User: What is the target?

Advisor: It is a cystatin domain-containing protein from the legume tribe Phaseoleae, possibly just one domain of it. The site spans a helix, neighbouring strands and nearby loops.

User: Here is the target: MAALRWTPAVTLAVTMLACVLFSASHGTMLGAKTEITDVKRNKEVQDLGSFSVEEHNRMLRQALKGMSEETKFVEVVEAQKQMVSGTKYYLKISATQSGNPVMFDSVVVVQPGLASKDLLSFAPSSQKKT

And the starting nanobody: QVQLVESGGGLVQAGGSLRLSCAASGRTVSDYTMGWFRQAQGKEREFVATIVRGTDFTYYTNSVKGRFTISRDDATNTVYLQMNSLKPEDTAIYYCAATTPNDVVDAFLPEKYDYWGQGTQVTVSS

Predicted complex (target, then binder):
């Protein structure tokens, strides 16, 4: 968390968070999405990215009845979390597919006390490699 | 609400080619994940190919990979399935379908598609 000095960027970020929380008090949202910083060194987040890719590959094998091209995990490059009845993670994942670089967005729910993870969605991002 | 009309089916000899078209109206095809499915007599509807909403990302069932190509033309609001090196086991009714979520696993499951065409028959003779 950056030091709280009243710069335009800090003011905007605080205002945006307040708007999200105010909207949630009107019954439209559960918890606010928050950025996870230093994603590359965050082992828990990187493990969730790897889990997302492994679970996606498992689901592909089930859906396609036989051998499918597998997506290979590289790293999580961005992540957000949202407090629900567990923790919902929104991951932007760098991966390869048939040797080509690809980006995916995943949503994973982690339930406290159960050590369980559920992949809720896994979809290609529109973000292109430069 | 999008409406889908398939065309281009017919009778073709083994080793031949066909191009199926799926003309969309009411909405733009690029706003949907578009899929081709097929149903042979006495079998369940099965996934053939998909092109993911808002991307050029495509997937194919293993039995058609390298022979079939899905494409999207935004100018004509049409999705195509180019079918080359056709085999008798490709004989089926081919359906075009659309869904809004772009989750990759959902793109393979017919029950996840909200909009369907009427189908076009493809028959491959030996």
């Amino acid at each position: 968390m950056a030091a709280l000095r009243w710069t335009p960027a800090v003011t905007l970020a605080v205002t945006m968070l307040a708007c999200v929380l105010f909207s949630a008090s009107h019954g439209t949202m559960l918890g606010a999405k928050t950025e996870i910083t230093d994603v590359k060194r965050n082992k828990e987040v990187q493990d969730l990215g790897s889990f997302s890719v492994e679970e996606h590959n498992r689901m592909l094998r089930q859906a396609l009845k036989g051998m499918s091209e597998e997506t290979k995990f590289v790293e999580v490059v961005e992540a957000q979390k949202q407090m629900v009845s567990g923790t919902k993670y929104y991951l932007k994942i760098s991966a390869t597919q048939s040797g080509n670089p690809v980006m995916f967005d995943s949503v994973v729910v982690v339930q406290p006390g159960l050590a369980s993870k559920d992949l809720l969605s896994f979809a290609p991002s529109s973000q292109k490699k430069t | 609400q999008v409406q889908l009309v398939e065309s281009g089916g017919g009778l073709v000899q083994a080793g031949g080619s066909l191009r199926l078209s799926c003309a969309a109206s009411g909405r733009t095809v690029s706003d949907y994940t578009m899929g081709w499915f097929r149903q042979a007599q006495g079998k369940e509807r099965e996934f053939v190919a998909t092109i993911v909403r808002g991307t050029d990302f495509t997937y194919y069932t293993n039995s058609v990979k390298g022979r079939f190509t899905i494409s999207r033309d935004d100018a004509t609001n049409t999705v195509y399935l180019q079918m080359n090196s056709l085999k008798p086991e490709d004989t089926a009714i081919y359906y075009c379908a659309a869904t809004t979520p772009n989750d990759v696993v959902d793109a393979f499951l017919p029950e996840k598609y909200d909009y369907w065409g009427q189908g076009t028959q493809v028959t491959v003779s030996s």

How do they meet?

Advisor: Numbering each chain sequentially, the nanobody's CDR3 lies against the target's helix (H56 to A63) and the strand around F122. CDR2 reaches target Q97, V102, F104 and P124, and framework F47 touches target L64. All structures and binding changes here come from a model assessing predicted interfaces, with nothing measured.

User: In the binder, Y59 hydrogen-bonds to target Q97, N102 grazes target F122 to P124, and F108 rests on target L60 and A63. What do Y59T, N102G and F108Y do?

Advisor: They are expected to reduce affinity, so the start remains the incumbent, the best design so far. The mutant has no reliable pose. Threonine may fall short of Q97, and tyrosine's hydroxyl may suit the nonpolar helix patch poorly.

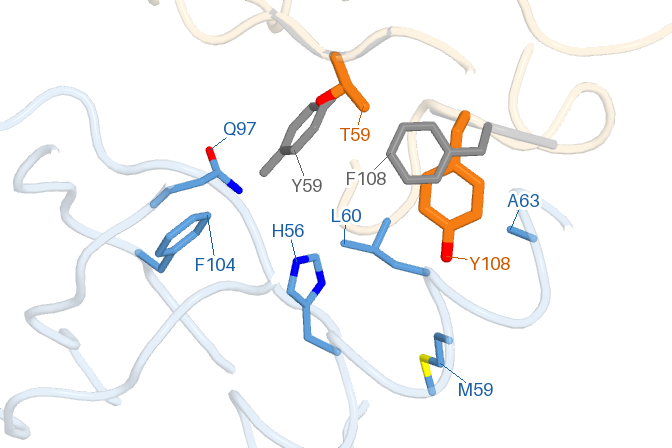
F108Y and Y59T, laid onto the earlier pose near target L60, A63 and Q97, with old side chains gray, new ones orange and target residues blue. Here and below, any dashes link polar atoms that lie close in one sampled model; the text goes by what most predictions agree on, which may be fewer bonds.

User: And F57M, V105P and F108G? F57 covers target V102, F104 and P124, while V105 and F108 touch the target's helix.

Advisor: That is a predicted loss, with no dependable placement. Glycine removes a hydrophobic side chain and proline constrains the loop, so either could loosen the hold on the helix.

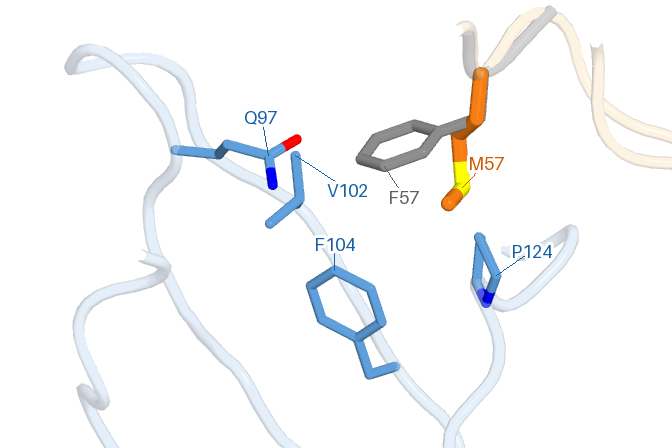
F57M, laid onto the earlier pose near target V102, F104 and P124.

User: What about V52A, N102P and V104R? V52 touches target P124, with N102 just reaching it. V104 contacts target H56, A123 and P124 and pairs backbones with F122.

Advisor: This mutant is less likely to bind, by the model, and its pose is uncertain. Arginine may be too long and charged for valine's niche.

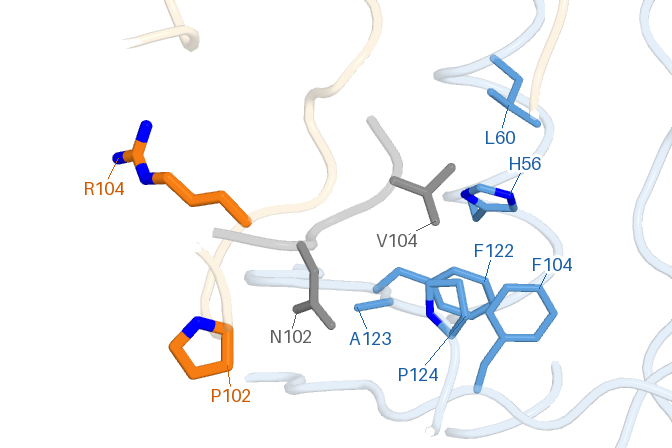
V104R and N102P, laid onto the earlier pose near target H56, F122 and P124.

User: V52 and F57 both lean on target P124. How do V52I and F57I fare?

Advisor: They bring a predicted gain and make the new incumbent. Both isoleucines touch P124, although position 57 gives up target V102 and F104. Branched side chains may fit better around the proline, but the contacts alone don't explain the gain.

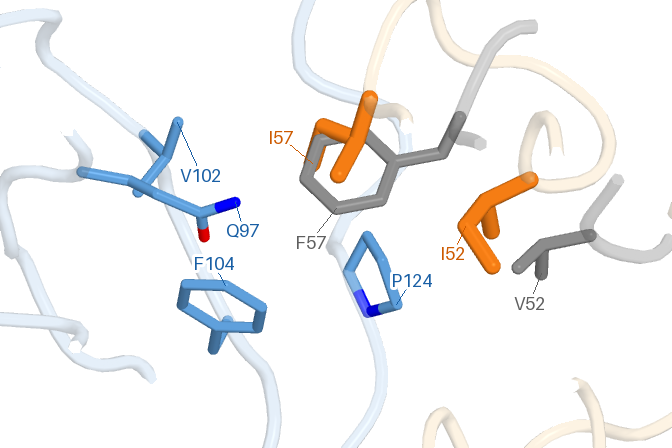
F57I and V52I near target V102, F104 and P124.

User: From there, what of I57L, N102L and V104F? I57 touches target P124, N102 skims F122 and A123, and V104 sits against H56 and P124.

Advisor: They are expected to reduce affinity sharply, and no convincing pose emerges. A phenyl ring at binder position 104 may crowd its backbone pairing with target F122.

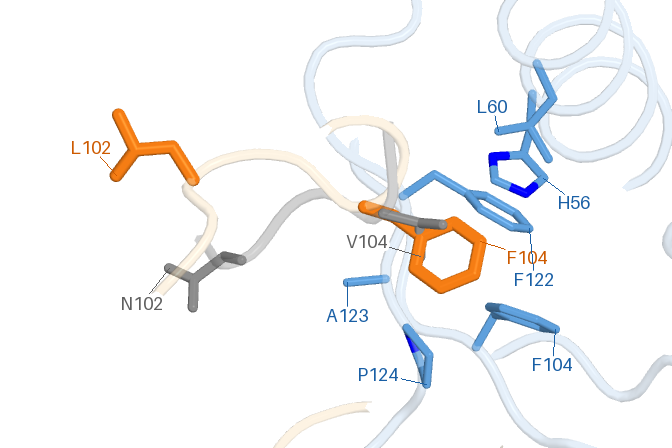
V104F and N102L near target H56, F122 and P124.

User: Suppose I52V, Y59N and V105M, where the old residues contact target P124, Q97 and M59, respectively?

Advisor: The result is a predicted loss. With the pose unresolved, the cause is unclear, though both valine and asparagine offer less surface than the residues they replace.

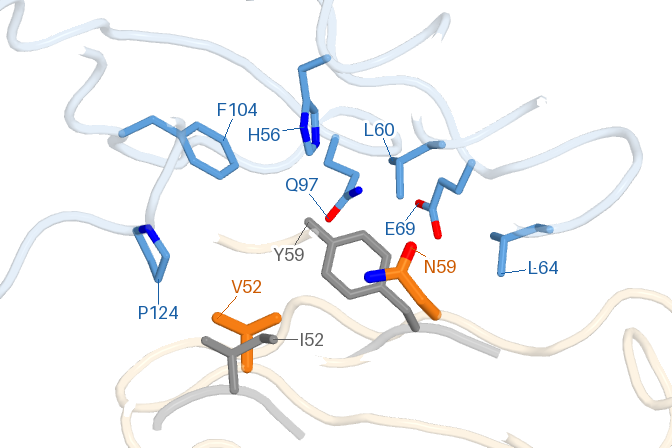
Y59N and I52V near target L60, Q97 and P124.

User: D56 has no lasting contact, N102 brushes target F122 and A123, and D103 hydrogen-bonds to the F122 backbone. What happens with D56W, N102S and D103L?

Advisor: This mutant is far more likely to bind, by the model, and becomes the incumbent. W56 lies against target Q97, S98 and N100. S102 forms a backbone hydrogen bond with target F122, and L103 covers target L119, S121 and F122.

Nearby, I57 moves from target P124 to Q97, Y59 trades Q97 for L64 and S68, and V104 leaves P124. Exchanging two charges for larger hydrophobic groups probably buries more surface, but the credit is shared among all three replacements.

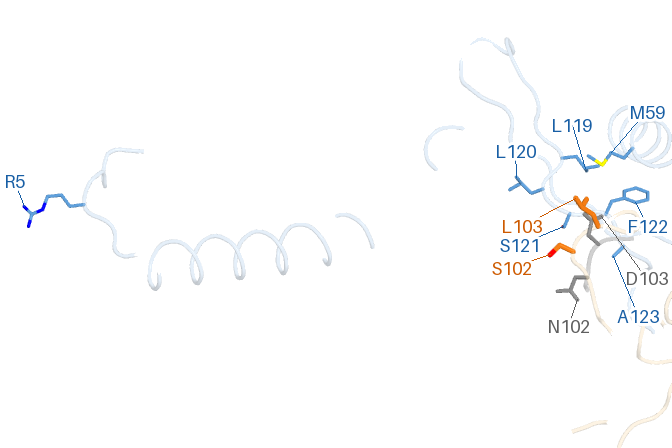
D103L and N102S near target L119, S121 and F122.

User: I57 now touches target Q97, and V104 touches H56 and F122. What do I57Y and V104I give?

Advisor: They give a large predicted loss. Y57 reaches target V102 and P124, and I104 adds target F104, A123 and P124, but W56 loses its hold on Q97, S98 and N100. The new contacts apparently fail to compensate.

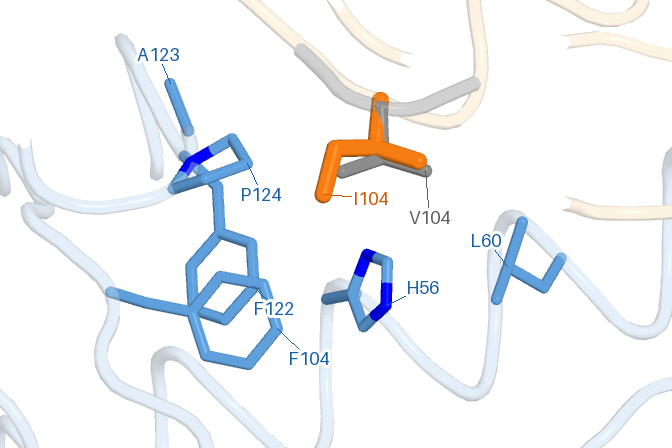
V104I near target H56, F104, F122 and P124.

User: How about L103D, V104I and F108L? L103 and V104 line the target's F122 strand, and F108 covers L60, A63 and L64.

Advisor: The model makes this mutant less likely to bind. I104 again broadens its contacts, and D103 hydrogen-bonds to the target's F122 backbone, but leucine's packing and the S102 backbone bond disappear. L108 retains only target L64. Thinner hydrophobic coverage of strand and helix is a plausible cause.

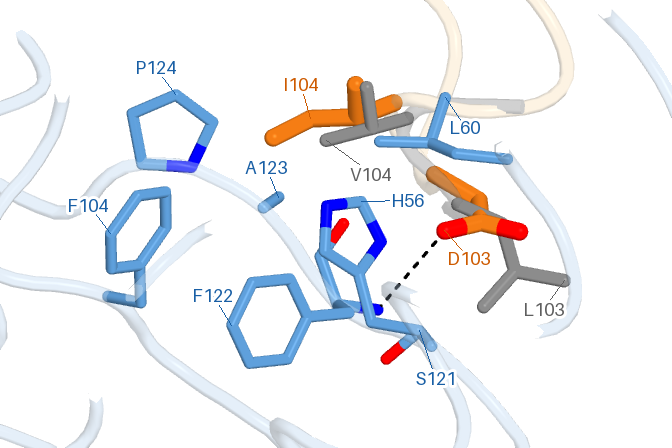
V104I and L103D near target H56, S121 and F122.

User: And I57Y with L103D, replacing the residues against target Q97 and the F122 strand?

Advisor: The pair is expected to reduce affinity greatly. Y57 meets target V102, F104 and P124 and hydrogen-bonds to the M103 backbone, while D103 scarcely reaches the strand. W56 exchanges target S98 for V102, and Y59 leaves L64 and S68. Weaker strand packing and a shifted CDR2 may both contribute.

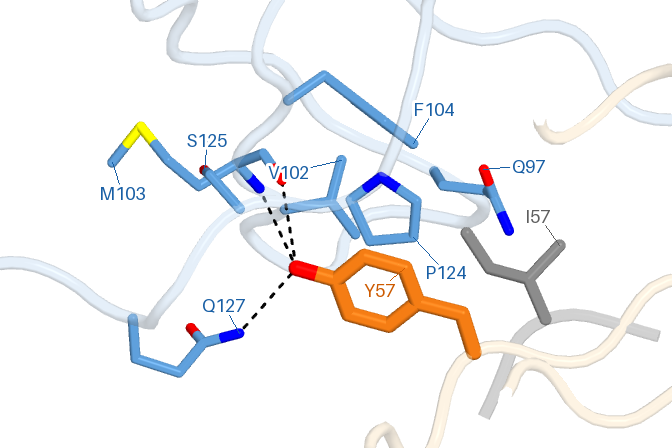
I57Y near target V102, M103, F104 and P124.

User: Y59 lies on target L60, L64 and S68, P101 grazes A123, and S102 bonds to F122. What follows from Y59S, P101M and S102Y?

Advisor: A large predicted loss follows, without a trustworthy pose. Serine cannot span tyrosine's patch, and the other replacements may reshape CDR3.

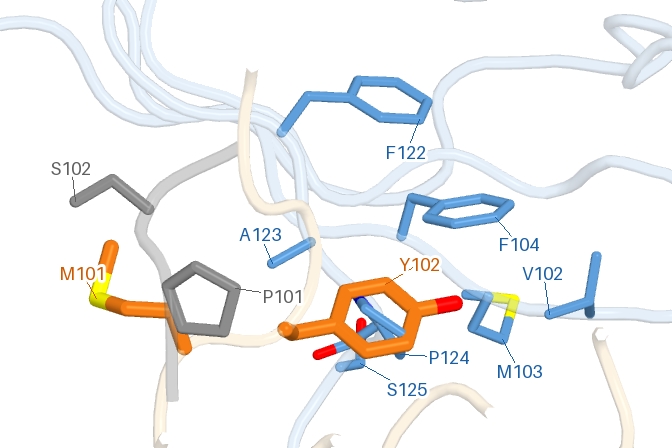
S102Y and P101M, laid onto the earlier pose near target F122, A123 and P124.

User: What about I57Y and S102P, at the contacts with target Q97 and F122?

Advisor: This mutant is much less likely to bind, by the model. P102 keeps the F122 backbone bond and adds one to target S121, yet Y57 turns to target V102 and P124, and W56 loses its partners. Each I57Y mutant disturbs W56, suggesting a conflict between the rings, although I57Y never appears alone.

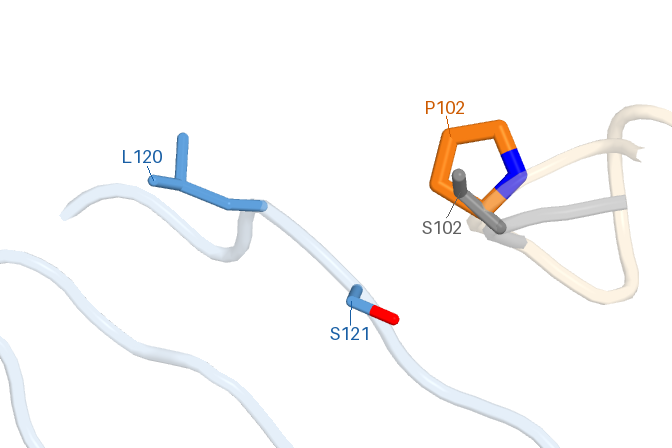
S102P near target L120 and S121.

User: P101 skims target A123, L103 covers L119, S121 and F122, and F108 sits on the helix. How do P101K, L103I and F108Y do?

Advisor: They are expected to reduce affinity substantially, and the placement is uncertain. Losing proline may loosen the loop, isoleucine branches closer to the backbone than leucine, and tyrosine again brings a hydroxyl to a nonpolar patch.

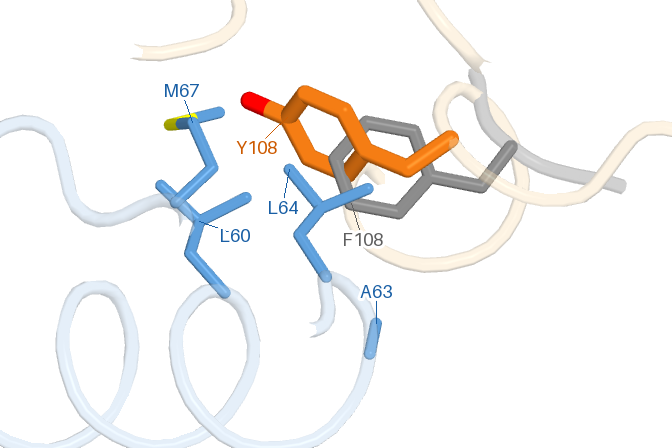
F108Y near target L60, A63 and L64.

User: And I57D, Y59L and F108V? I57 touches target Q97, and both aromatics contact L60 and L64.

Advisor: The predicted loss is large. D57 and L59 make only glancing contact, V108 keeps just target L64, and W56 comes away from its patch. S102 gains a backbone bond to target S121, but the smaller side chains probably leave too much helix uncovered.

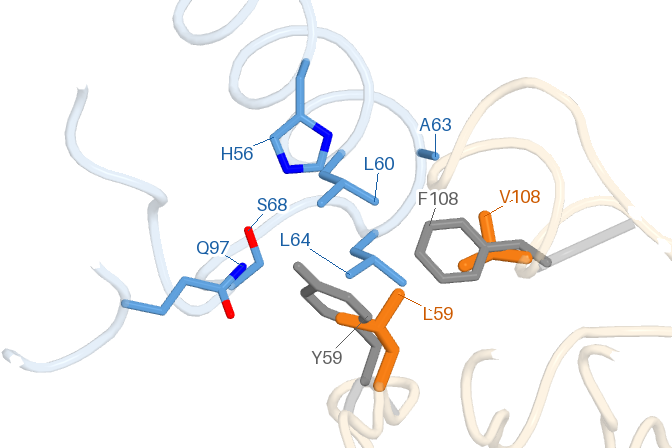
Y59L and F108V near target L60, A63 and L64.

User: R53 lightly meets target A123, P124 and S126, Y59 covers L60, L64 and S68, and V104 pairs with F122. What of R53N, Y59A and V104P?

Advisor: Binding is far less likely, by the model, with no settled pose. Proline lacks the backbone NH that strand pairing may need, and alanine removes the ring from the helix.

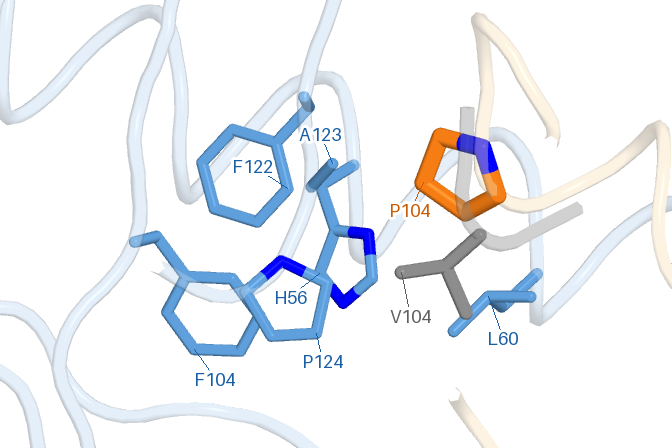
V104P near target H56, F122 and P124.

User: Which design is best overall?

Advisor: The incumbent carrying V52I, D56W, F57I, N102S and D103L, a large predicted gain over the start, with a confidently modelled interface: QVQLVESGGGLVQAGGSLRLSCAASGRTVSDYTMGWFRQAQGKEREFVATIIRGTWITYYTNSVKGRFTISRDDATNTVYLQMNSLKPEDTAIYYCAATTPSLVVDAFLPEKYDYWGQGTQVTVSS

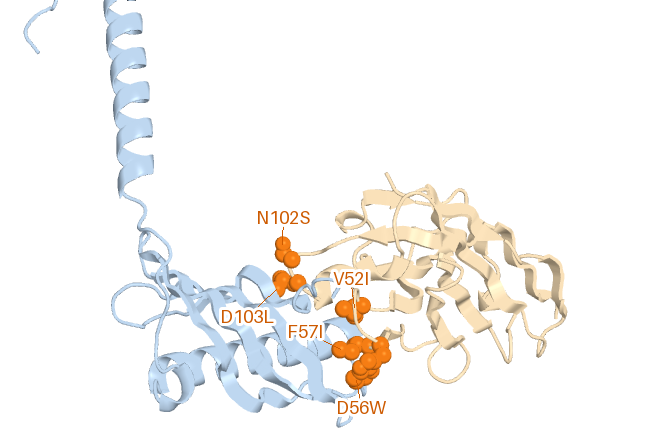
The final complex, with the target pale blue, the binder pale orange and side chains differing from the start as orange spheres.

User: So what does this target want from a binder?

Advisor: The predictions favor backbone pairing with target F122 through binder S102 and V104, with leucine at 103 covering that strand. On the target's helix, they favor aromatic Y59 and F108, supported by hydrophobic F47 and V105. In CDR2, they favor tryptophan at 56 against target Q97, S98 and N100, with isoleucines at 52 and 57 beside target P124 and Q97.

They disfavor shrinking binder positions 59 or 108, tyrosine at 108 or next to W56, aspartate at 103, and bulk, charge or proline at 104. Extra contacts are no advantage in themselves when established ones are lost. Since every mutant combines replacements, these preferences remain inferences.